The target is a DUF2249 domain-containing protein from Nitrobacteraceae: MHGNAGLQKIIDVRQIARPMRHALIFDTFEQIGHEGSFDIVSDHNPRPLHYLFDVKYPGAFTWDYVESGPDVWRVRIGRAAVQSQAANPVTQAGHAGPLA

The starting binder is a nanobody, numbered sequentially along its chain rather than by an antibody scheme: QVQLVESGGGLVQAGGSLRLSCVVSGSVSDINFMGWYRQAPGKQRELVAAITGRGKLIYVDSVKGRFTISKDNAKKTVYLQMNSLKPEDTADYFCNLNSFSPRLGNVWGQGTQVTVSS

Computed backbone of the complex, before any changes:
């Protein structure tokens, strides 16, 4: 068994019925432990999902592109430390905006 | 290695009920969800209901209030209770298991036919 390697949890949304996708992704985020993460794999850049994470879990998640298209998009979503939530509320410019 | 075996399908009058069962055999870790899909002749397979590892229930609108998904972890079984059946529910019903492991991916059962006569 290699060093860290624990297998990365993957949700390939291309294999999942559209009505389930967001519900499963948020359910998975809620069940991962401290420092846990999972990947989503998609055929498009999941900007609407990123925006929803900004709204639902401000400052509480991480979002890292592992693969950035054009055909396959892979994003690693993880938990962030929650203790910084009390900080500055002036950062609303950080959300993607409604164009997606 | 991992197999899903459905049972409980059959012919039923409209308004009747059936209970589908899906037994998981083999070792499975990291289940993302299990669910039921159906496919009517000439149509694509569509989601009916799903249950996640944490127990969250998901239904499509056409079955809400009529169908109930549940699981029994000790028996490694997922159920679909189908009440108030309609002719439009006629389809092959397939059990599905999705794993967070990329090797396993999606696992499908062979299906069980449900026919609802009017």
């Amino acid at each position: 068994m290699h060093g860290n390697a624990g297998l990365q949890k993957i949700i390939d949304v291309r294999q999942i019925a559209r009505p389930m996708r967001h519900a499963l992704i948020f359910d998975t985020f809620e069940q991962i432990g401290h420092e846990g993460s999972f990947d989503i794999v998609s055929d498009h850049n999941p900007r609407p999902l990123h925006y929803l994470f900004d709204v639902k879990y401000p400052g509480a998640f991480t979002w890292d592109y592992v693969e950035s298209g054009p055909d396959v998009w892979r994003v690693r979503i993880g938990r962030a430390a929650v203790q910084s939530q009390a900080a500055n509320p002036v950062t609303q410019a950080g959300h993607a905006g409604p164009l997606a | 290695q991992v197999q899903l075996v459905e049972s409980g399908g059959g012919l039923v009058q409209a308004g009747g009920s059936l209970r589908l069962s899906c037994v998981v055999s083999g070792s499975v870790s990291d289940i993302n969800f299990m669910g039921w899909y159906r496919q009517a002749p000439g149509k694509q397979r569509e989601l009916v209901a799903a249950i996640t590892g944490r127990g969250k229930l998901i239904y499509v609108d056409s079955v809400k209030g009529r169908f109930t998904i549940s699981k029994d972890n000790a028996k490694k079984t997922v159920y679909l209770q189908m009440n108030s059946l309609k002719p439009e529910d006629t389809a092959d019903y397939f059990c599905n298991l999705n794993s967070f492991s990329p090797r396993l991916g999606n696992v499908w059962g062979q299906g069980t036919q449900v026919t609802v006569s009017s």

The site spans a target strand carrying I10 and I11, a helical surface carrying M20, L24, D27, T28 and Q31, and nearby residues such as K9, Q15 and I16. At the start, the binder's CDR1 and CDR2 loops cover the helical surface, while CDR3 reaches the strand. All structures and binding outcomes here are computational estimates, and none has been measured. Each design is made from, and compared with, the best one so far, called the baseline.

Does a design with N32->W, F33->R, R54->K and F100->E gain or lose affinity? Binder N32 only grazes the target, F33 rests on target I16, M20 and L24, and R54 forms a salt bridge with target D27. Binder F100 lies against target K9, I11 and T28, and its backbone hydrogen-bonds to that of target I10.

Result: It is predicted to lose a great deal of affinity, and the baseline stays. The variant cannot be placed reliably on the target. Putting charges where two aromatic rings covered largely nonpolar surface is a plausible cause, though no mutation is isolated.

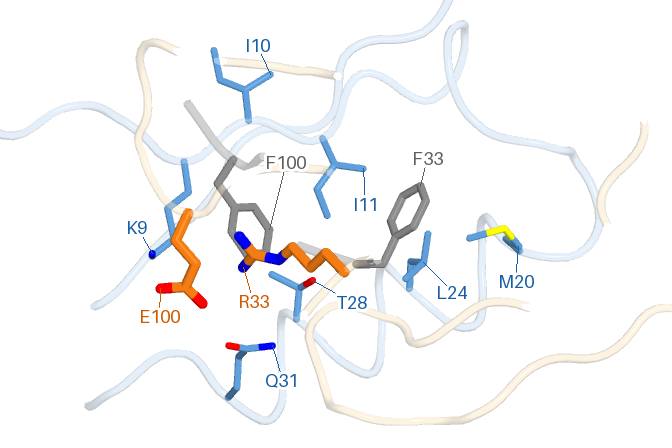
F33->R and F100->E are laid onto the earlier pose near target K9, I11, M20 and L24, with old side chains gray, new ones orange and target residues blue. Here and below, any dashes link polar atoms that lie close in one sampled model; only those that persist from model to model count as bonds in the text.

Is the variant with N32->I and N106->Q a poorer binder than the baseline? In CDR1, N32 brushes target I11, I16, L24 and T28. In CDR3, N106 hydrogen-bonds to the backbone of target Q15.

Result: No, it is predicted to be about equivalent, and neither mutation is kept. The pose shifts, with binder I32 meeting target I11, T28 and Q31 and binder Q106 finding no lasting partner. The new contacts may be offset by losses, including the backbone bond to target I10 and the salt bridge from binder D30 to target K9.

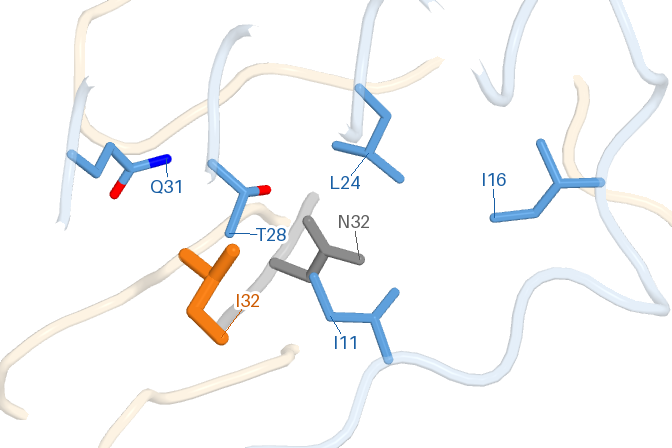
N32->I is shown with target I11, I16, L24, T28 and Q31.

How would you rate N106->D, which puts an acid in place of the binder amide bonded to the backbone of target Q15?

Result: Harmful, by prediction, so it is dropped. Binder D106 hardly reaches target Q15. Aspartate's side chain cannot donate a hydrogen bond, which may explain the loss if the partner is a backbone carbonyl.

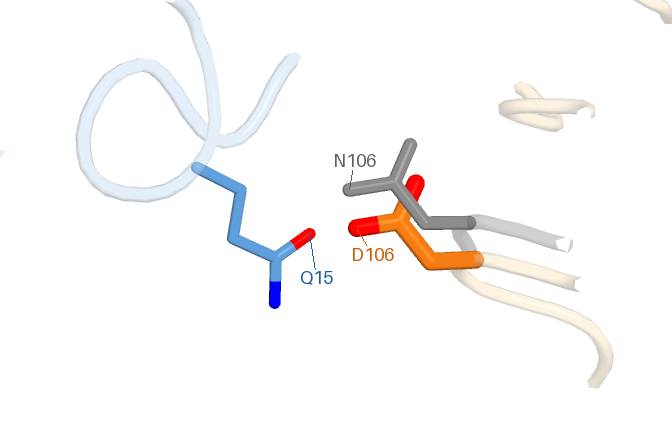
N106->D is shown beside target Q15.

Would R54->Y with F100->M hurt the binder's grip? Binder R54 pairs with target D27 and touches E30 and Q31, while binder F100 covers target K9, I11 and T28.

Result: No, predicted binding holds steady, and the baseline is unchanged. Binder Y54 lies against target D27, T28 and Q31. Binder M100 retains target K9 and the backbone bond to I10, a residue that binder N32 now also bonds to. The salt bridge to target D27 appears replaceable in this combination.

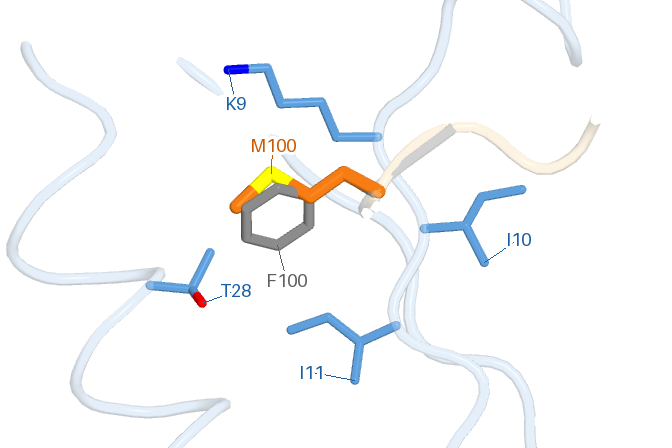
F100->M is shown with target K9, I10, I11 and T28.

Does F100->G gain or lose affinity? It removes the whole CDR3 side chain that lies against target K9, I11 and T28.

Result: Neither; computed affinity is conserved, and F100 stays. Binder G100 keeps the backbone bond to target I10, and binder N32 gains a hydrogen bond to target K9. Backbone pairing may matter more than the ring in this baseline.

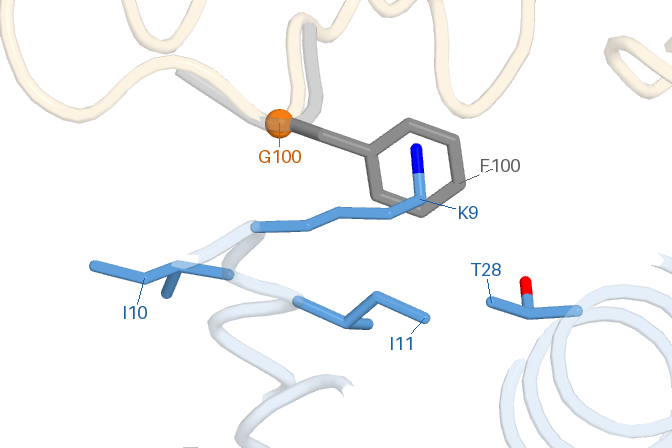
F100->G is shown against target K9, I10, I11 and T28.

Is the variant with R54->H and K56->L a poorer binder? Both CDR2 residues meet target D27, the arginine through a salt bridge and the lysine by resting against it.

Result: No, it is predicted to be a better binder, and both mutations enter the baseline. Binder H54 hydrogen-bonds to target D27 and touches Q31, while binder L56 rests on target D27. This acidic patch seems not to require a positive partner, although the two mutations' contributions cannot be separated.

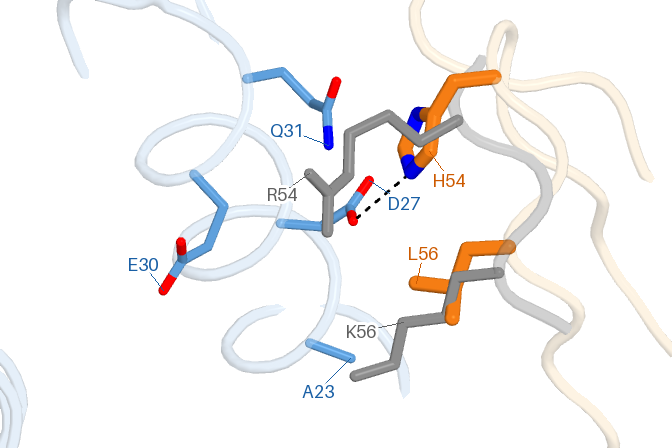
R54->H and K56->L are shown with target A23, D27, E30 and Q31.

How would you rate L104->Y, at a CDR3 position that makes no consistent contact with the target?

Result: Beneficial, according to the prediction, and it is carried forward. Binder Y104 makes no consistent contact either, so the interface does not explain the gain.

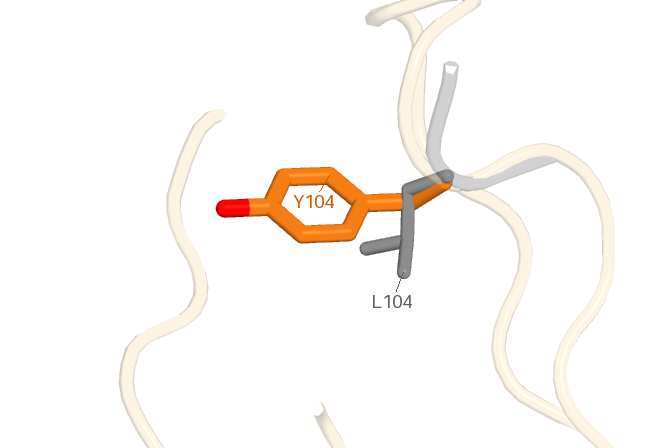
L104->Y is shown with no target residue near enough to draw.

Would F33->M hurt the binder's grip? The CDR1 ring sits on the hydrophobic patch of target I16, M20 and L24.

Result: Yes, it is expected to weaken binding, and it is not kept. Binder M33 touches the same residues, and contacts appear elsewhere, including a hydrogen bond from binder N98 to target Q15. The contacts do not account for the decline, though a flexible chain may fit this baseline less well than a ring.

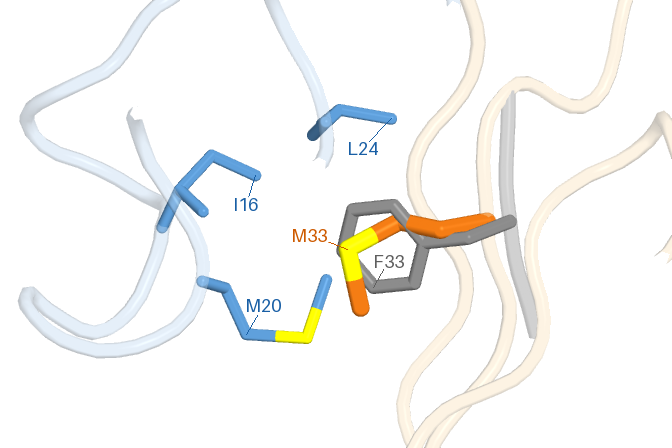
F33->M is shown with target I16, M20 and L24.

Does L56->R with F100->Q gain or lose affinity? Binder L56 touches target D27, and binder F100 meets target K9, I11 and T28 while pairing with the I10 backbone.

Result: Predicted affinity falls sharply, and the baseline stands. Binder R56 only skims target D27, and binder Q100 keeps only target K9. The backbone pairing is gone, as are binder P102's contact with target I10 and binder D30's salt bridge. A loosened hold on the strand is a likely cause, but either mutation could contribute.

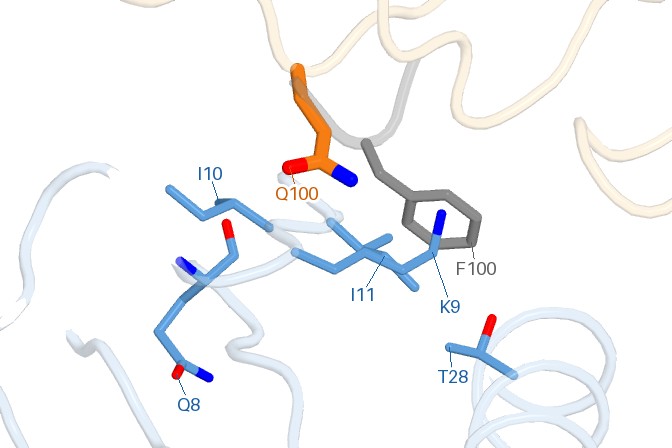
F100->Q is shown with target Q8, K9, I10, I11 and T28.

Is the F100->L variant a poorer binder? A smaller, branched hydrophobic group replaces the ring lying on target K9, I11 and T28.

Result: Yes, it is modelled as a poorer binder, so F100 remains. Binder L100 keeps the same partners and the backbone bond to target I10, leaving the difference unexplained by contacts.

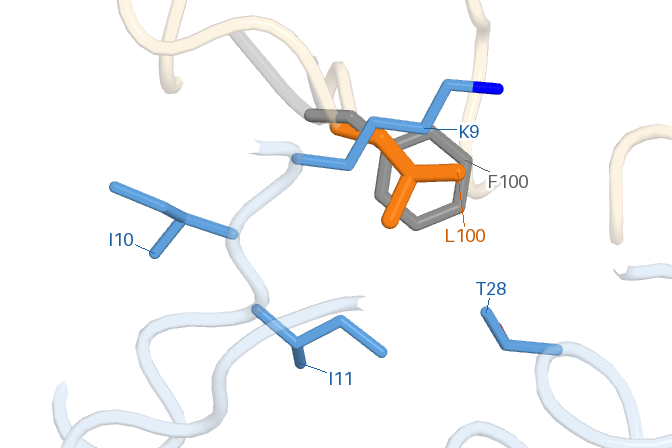
F100->L is shown beside target K9, I10, I11 and T28.

How would you rate N32->D, A50->N, F100->Y and S101->R together? Binder N32 now touches target L24, A50 touches target M20, F100 lies along the target strand, and S101 has no regular partner.

Result: Very harmful, by prediction, and none is kept. No dependable pose emerges, so the new contacts are unknown. Added charge and polarity beside target L24 and M20 could be costly, but the blame cannot be assigned to one mutation.

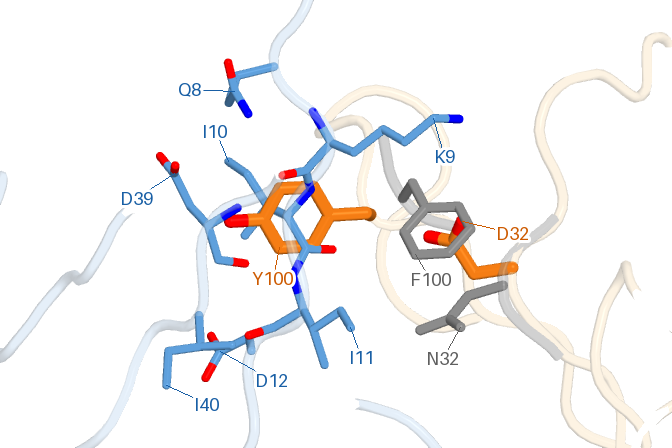
F100->Y and N32->D are laid onto the earlier pose near target Q8, K9, I10, I11 and D12.

Would F100->N hurt the binder's grip? It puts a small amide at the position that covers target K9, I11 and T28 and pairs with the I10 backbone.

Result: Yes, predicted binding weakens greatly, and the mutation is discarded. Binder N100 hydrogen-bonds to the backbone of target Q8 and I10 and still touches K9. However, the backbone-to-backbone pairing is lost, and binder P102 leaves target I10. Since glycine was tolerated earlier, the trouble is probably a polar group rearranging the strand contact rather than simple loss of bulk.

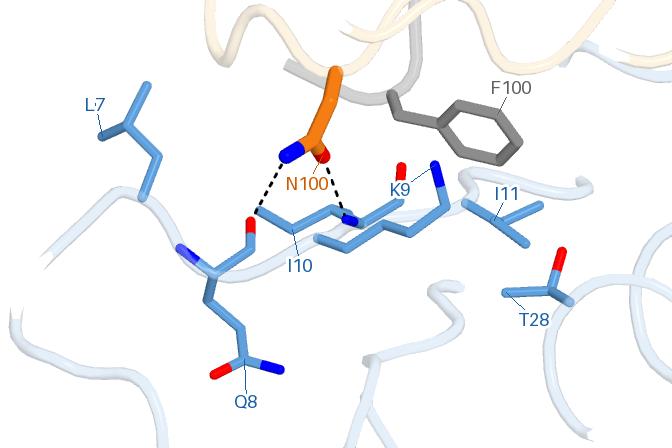
F100->N is shown with target L7, Q8, K9, I10, I11 and T28.

Does a design with F33->Y, H54->N, L56->K and N106->S gain or lose affinity? Binder F33 covers target I16, M20 and L24, while binder H54, L56 and N106 currently touch target Q31, D27 and Q15, respectively.

Result: It loses computed affinity, and the baseline holds. Binder Y33, N54 and K56 keep those partners, but S106 scarcely reaches target Q15. That weaker contact or the new hydroxyl near a hydrophobic patch might be responsible.

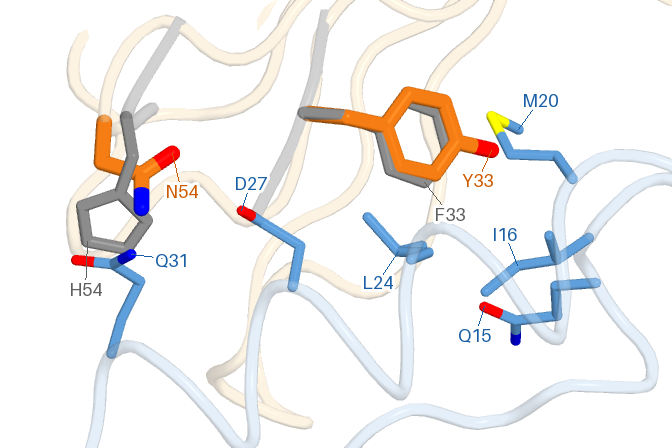
F33->Y and H54->N are shown with target I16, M20, L24, D27 and Q31.

Is the variant with F33->M, H54->R, F100->L and S101->N a poorer binder? Binder F33 sits on target I16, M20 and L24, H54 on target Q31, and F100 on target K9, I11 and T28. Binder S101 has no stable contact.

Result: No, it is predicted to bind better, and it becomes the baseline. Binder M33 covers target M20 and L24, and binder R54 touches target D27, E30 and Q31, with a backbone hydrogen bond to D27. Binder L100 preserves the strand contacts, and N101 grazes target L7. Elsewhere, binder N32 gains a hydrogen bond to target T28 and N98 meets target I16, while binder T52 gains packing against target D27 and binder L56 loses it. F33->M and F100->L were each unfavorable alone, so their effects appear to depend on the surrounding mutations.

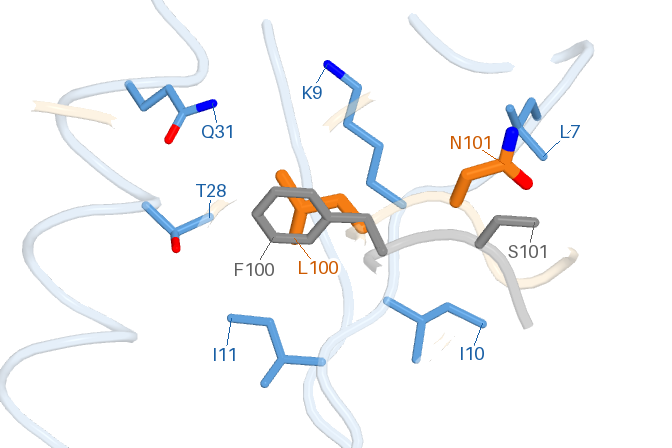
F100->L and S101->N are shown with target L7, K9, I10, I11 and T28.

How would you rate S99->G, at a CDR3 residue that only brushes target I10?

Result: Strongly harmful, by prediction, so S99 stays. Binder G99 still brushes target I10, but binder Y37, N98 and P102 lose their contacts with target A17, I16 and I10, respectively. Glycine's flexibility may unsettle a loop shape that serine supports.

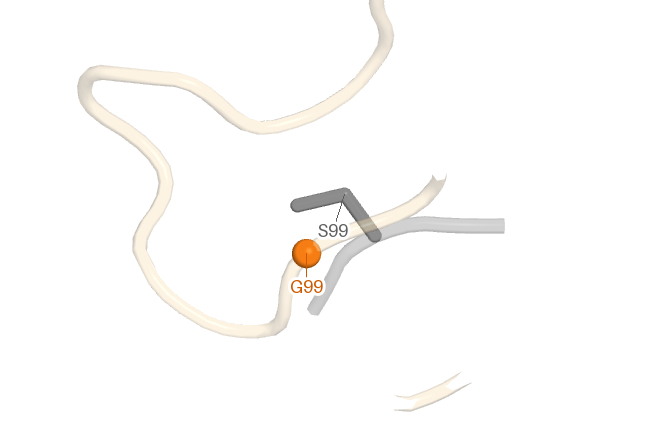
S99->G is shown with no target residue close enough to include.

Would N98->I with N106->K hurt the binder's grip? These CDR3 asparagines lie against target I16 and Q15, respectively.

Result: Yes, binding is expected to be much weaker, and both are rejected. Binder K106 hydrogen-bonds to the backbone of target Q15, but binder I98 makes only glancing contact with target I16. Binder Y37 leaves target A17, and R54 loses its backbone bond to target D27. One or both replacements may disturb how the binder sits.

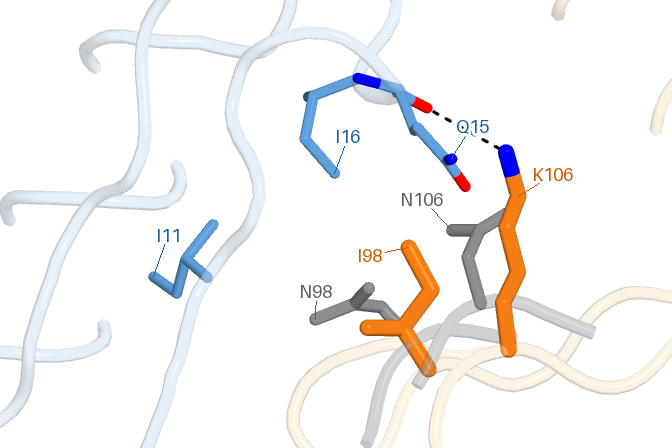
N106->K and N98->I are shown with target I11, Q15 and I16.

Does R54->L with N106->Q gain or lose affinity? Binder R54 lies along target D27, E30 and Q31, and binder N106 touches target Q15.

Result: Neither; predicted affinity is about the same, and the baseline is retained. Binder L54 keeps arginine's contacts, including the backbone bond, which again suggests that charge is dispensable here. Binder Q106 adds a hydrogen bond to the backbone of target Q15, and binder I31 and G53 add backbone bonds to target Q31 and D27, without a clear net benefit.

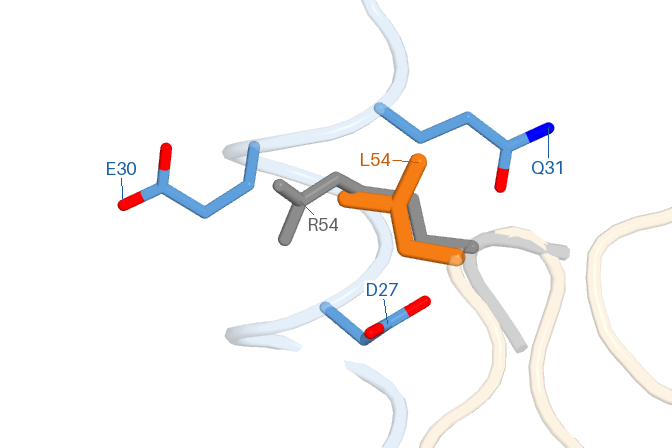
R54->L is shown with target D27, E30 and Q31.

Is the L100->F variant a poorer binder? It restores the starting ring where leucine touches target K9, I11 and T28 and pairs with the I10 backbone.

Result: Yes, it is predicted to be far poorer, so L100 stays. Binder F100 has the same partners, but binder N32 and R54 lose their hydrogen bonds to target T28 and D27, and P102 leaves target L7. The earlier preference for phenylalanine is reversed, perhaps because the larger ring no longer fits the way this baseline sits.

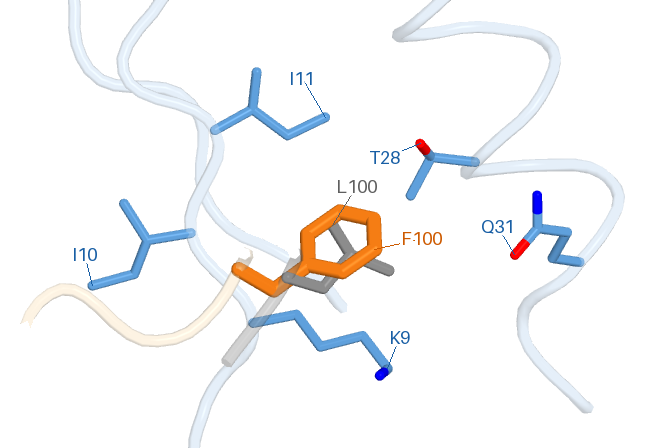
L100->F is shown with target K9, I10, I11, T28 and Q31.

The best design overall is predicted to bind far better than the start, with a confidently modelled interface. It carries F33->M, K56->L, F100->L, S101->N and L104->Y, with position 54 back to arginine.

Its sequence is: QVQLVESGGGLVQAGGSLRLSCVVSGSVSDINMMGWYRQAPGKQRELVAAITGRGLLIYVDSVKGRFTISKDNAKKTVYLQMNSLKPEDTADYFCNLNSLNPRYGNVWGQGTQVTVSS

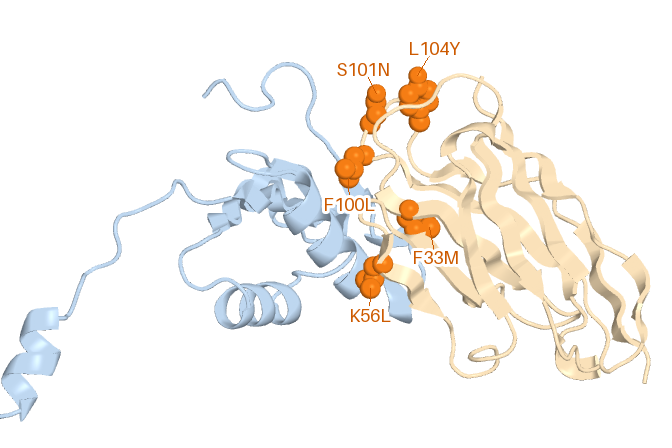
The whole final complex is shown with the target pale blue, the binder pale orange and the side chains that differ from the start as orange spheres.

Against this target, the predictions favor a backbone hydrogen bond between binder position 100 and target I10, with a nonpolar residue at that position. Leucine suits the final design and phenylalanine an earlier one, so the choice needs rechecking when other residues change. Nearby, binder P102 covers target L7 and I10, and S99 is preferred to glycine despite making little contact.

Over target M20 and L24, the favored surface is hydrophobic, supplied by binder M33, L47, A50 and I58. Around target D27, T28 and Q31, binder N32, T52 and R54 provide hydrogen bonds and close contact, and position 54 appears not to need a charge. Beside target I16 and Q15, the predictions favor keeping binder N98 and an amide at 106.

They argue against aspartate at binder position 106, glycine at 99 and asparagine at 100. Less certainly, because those mutations came in groups, they also disfavor other polar or charged side chains at 33, 50 and 100.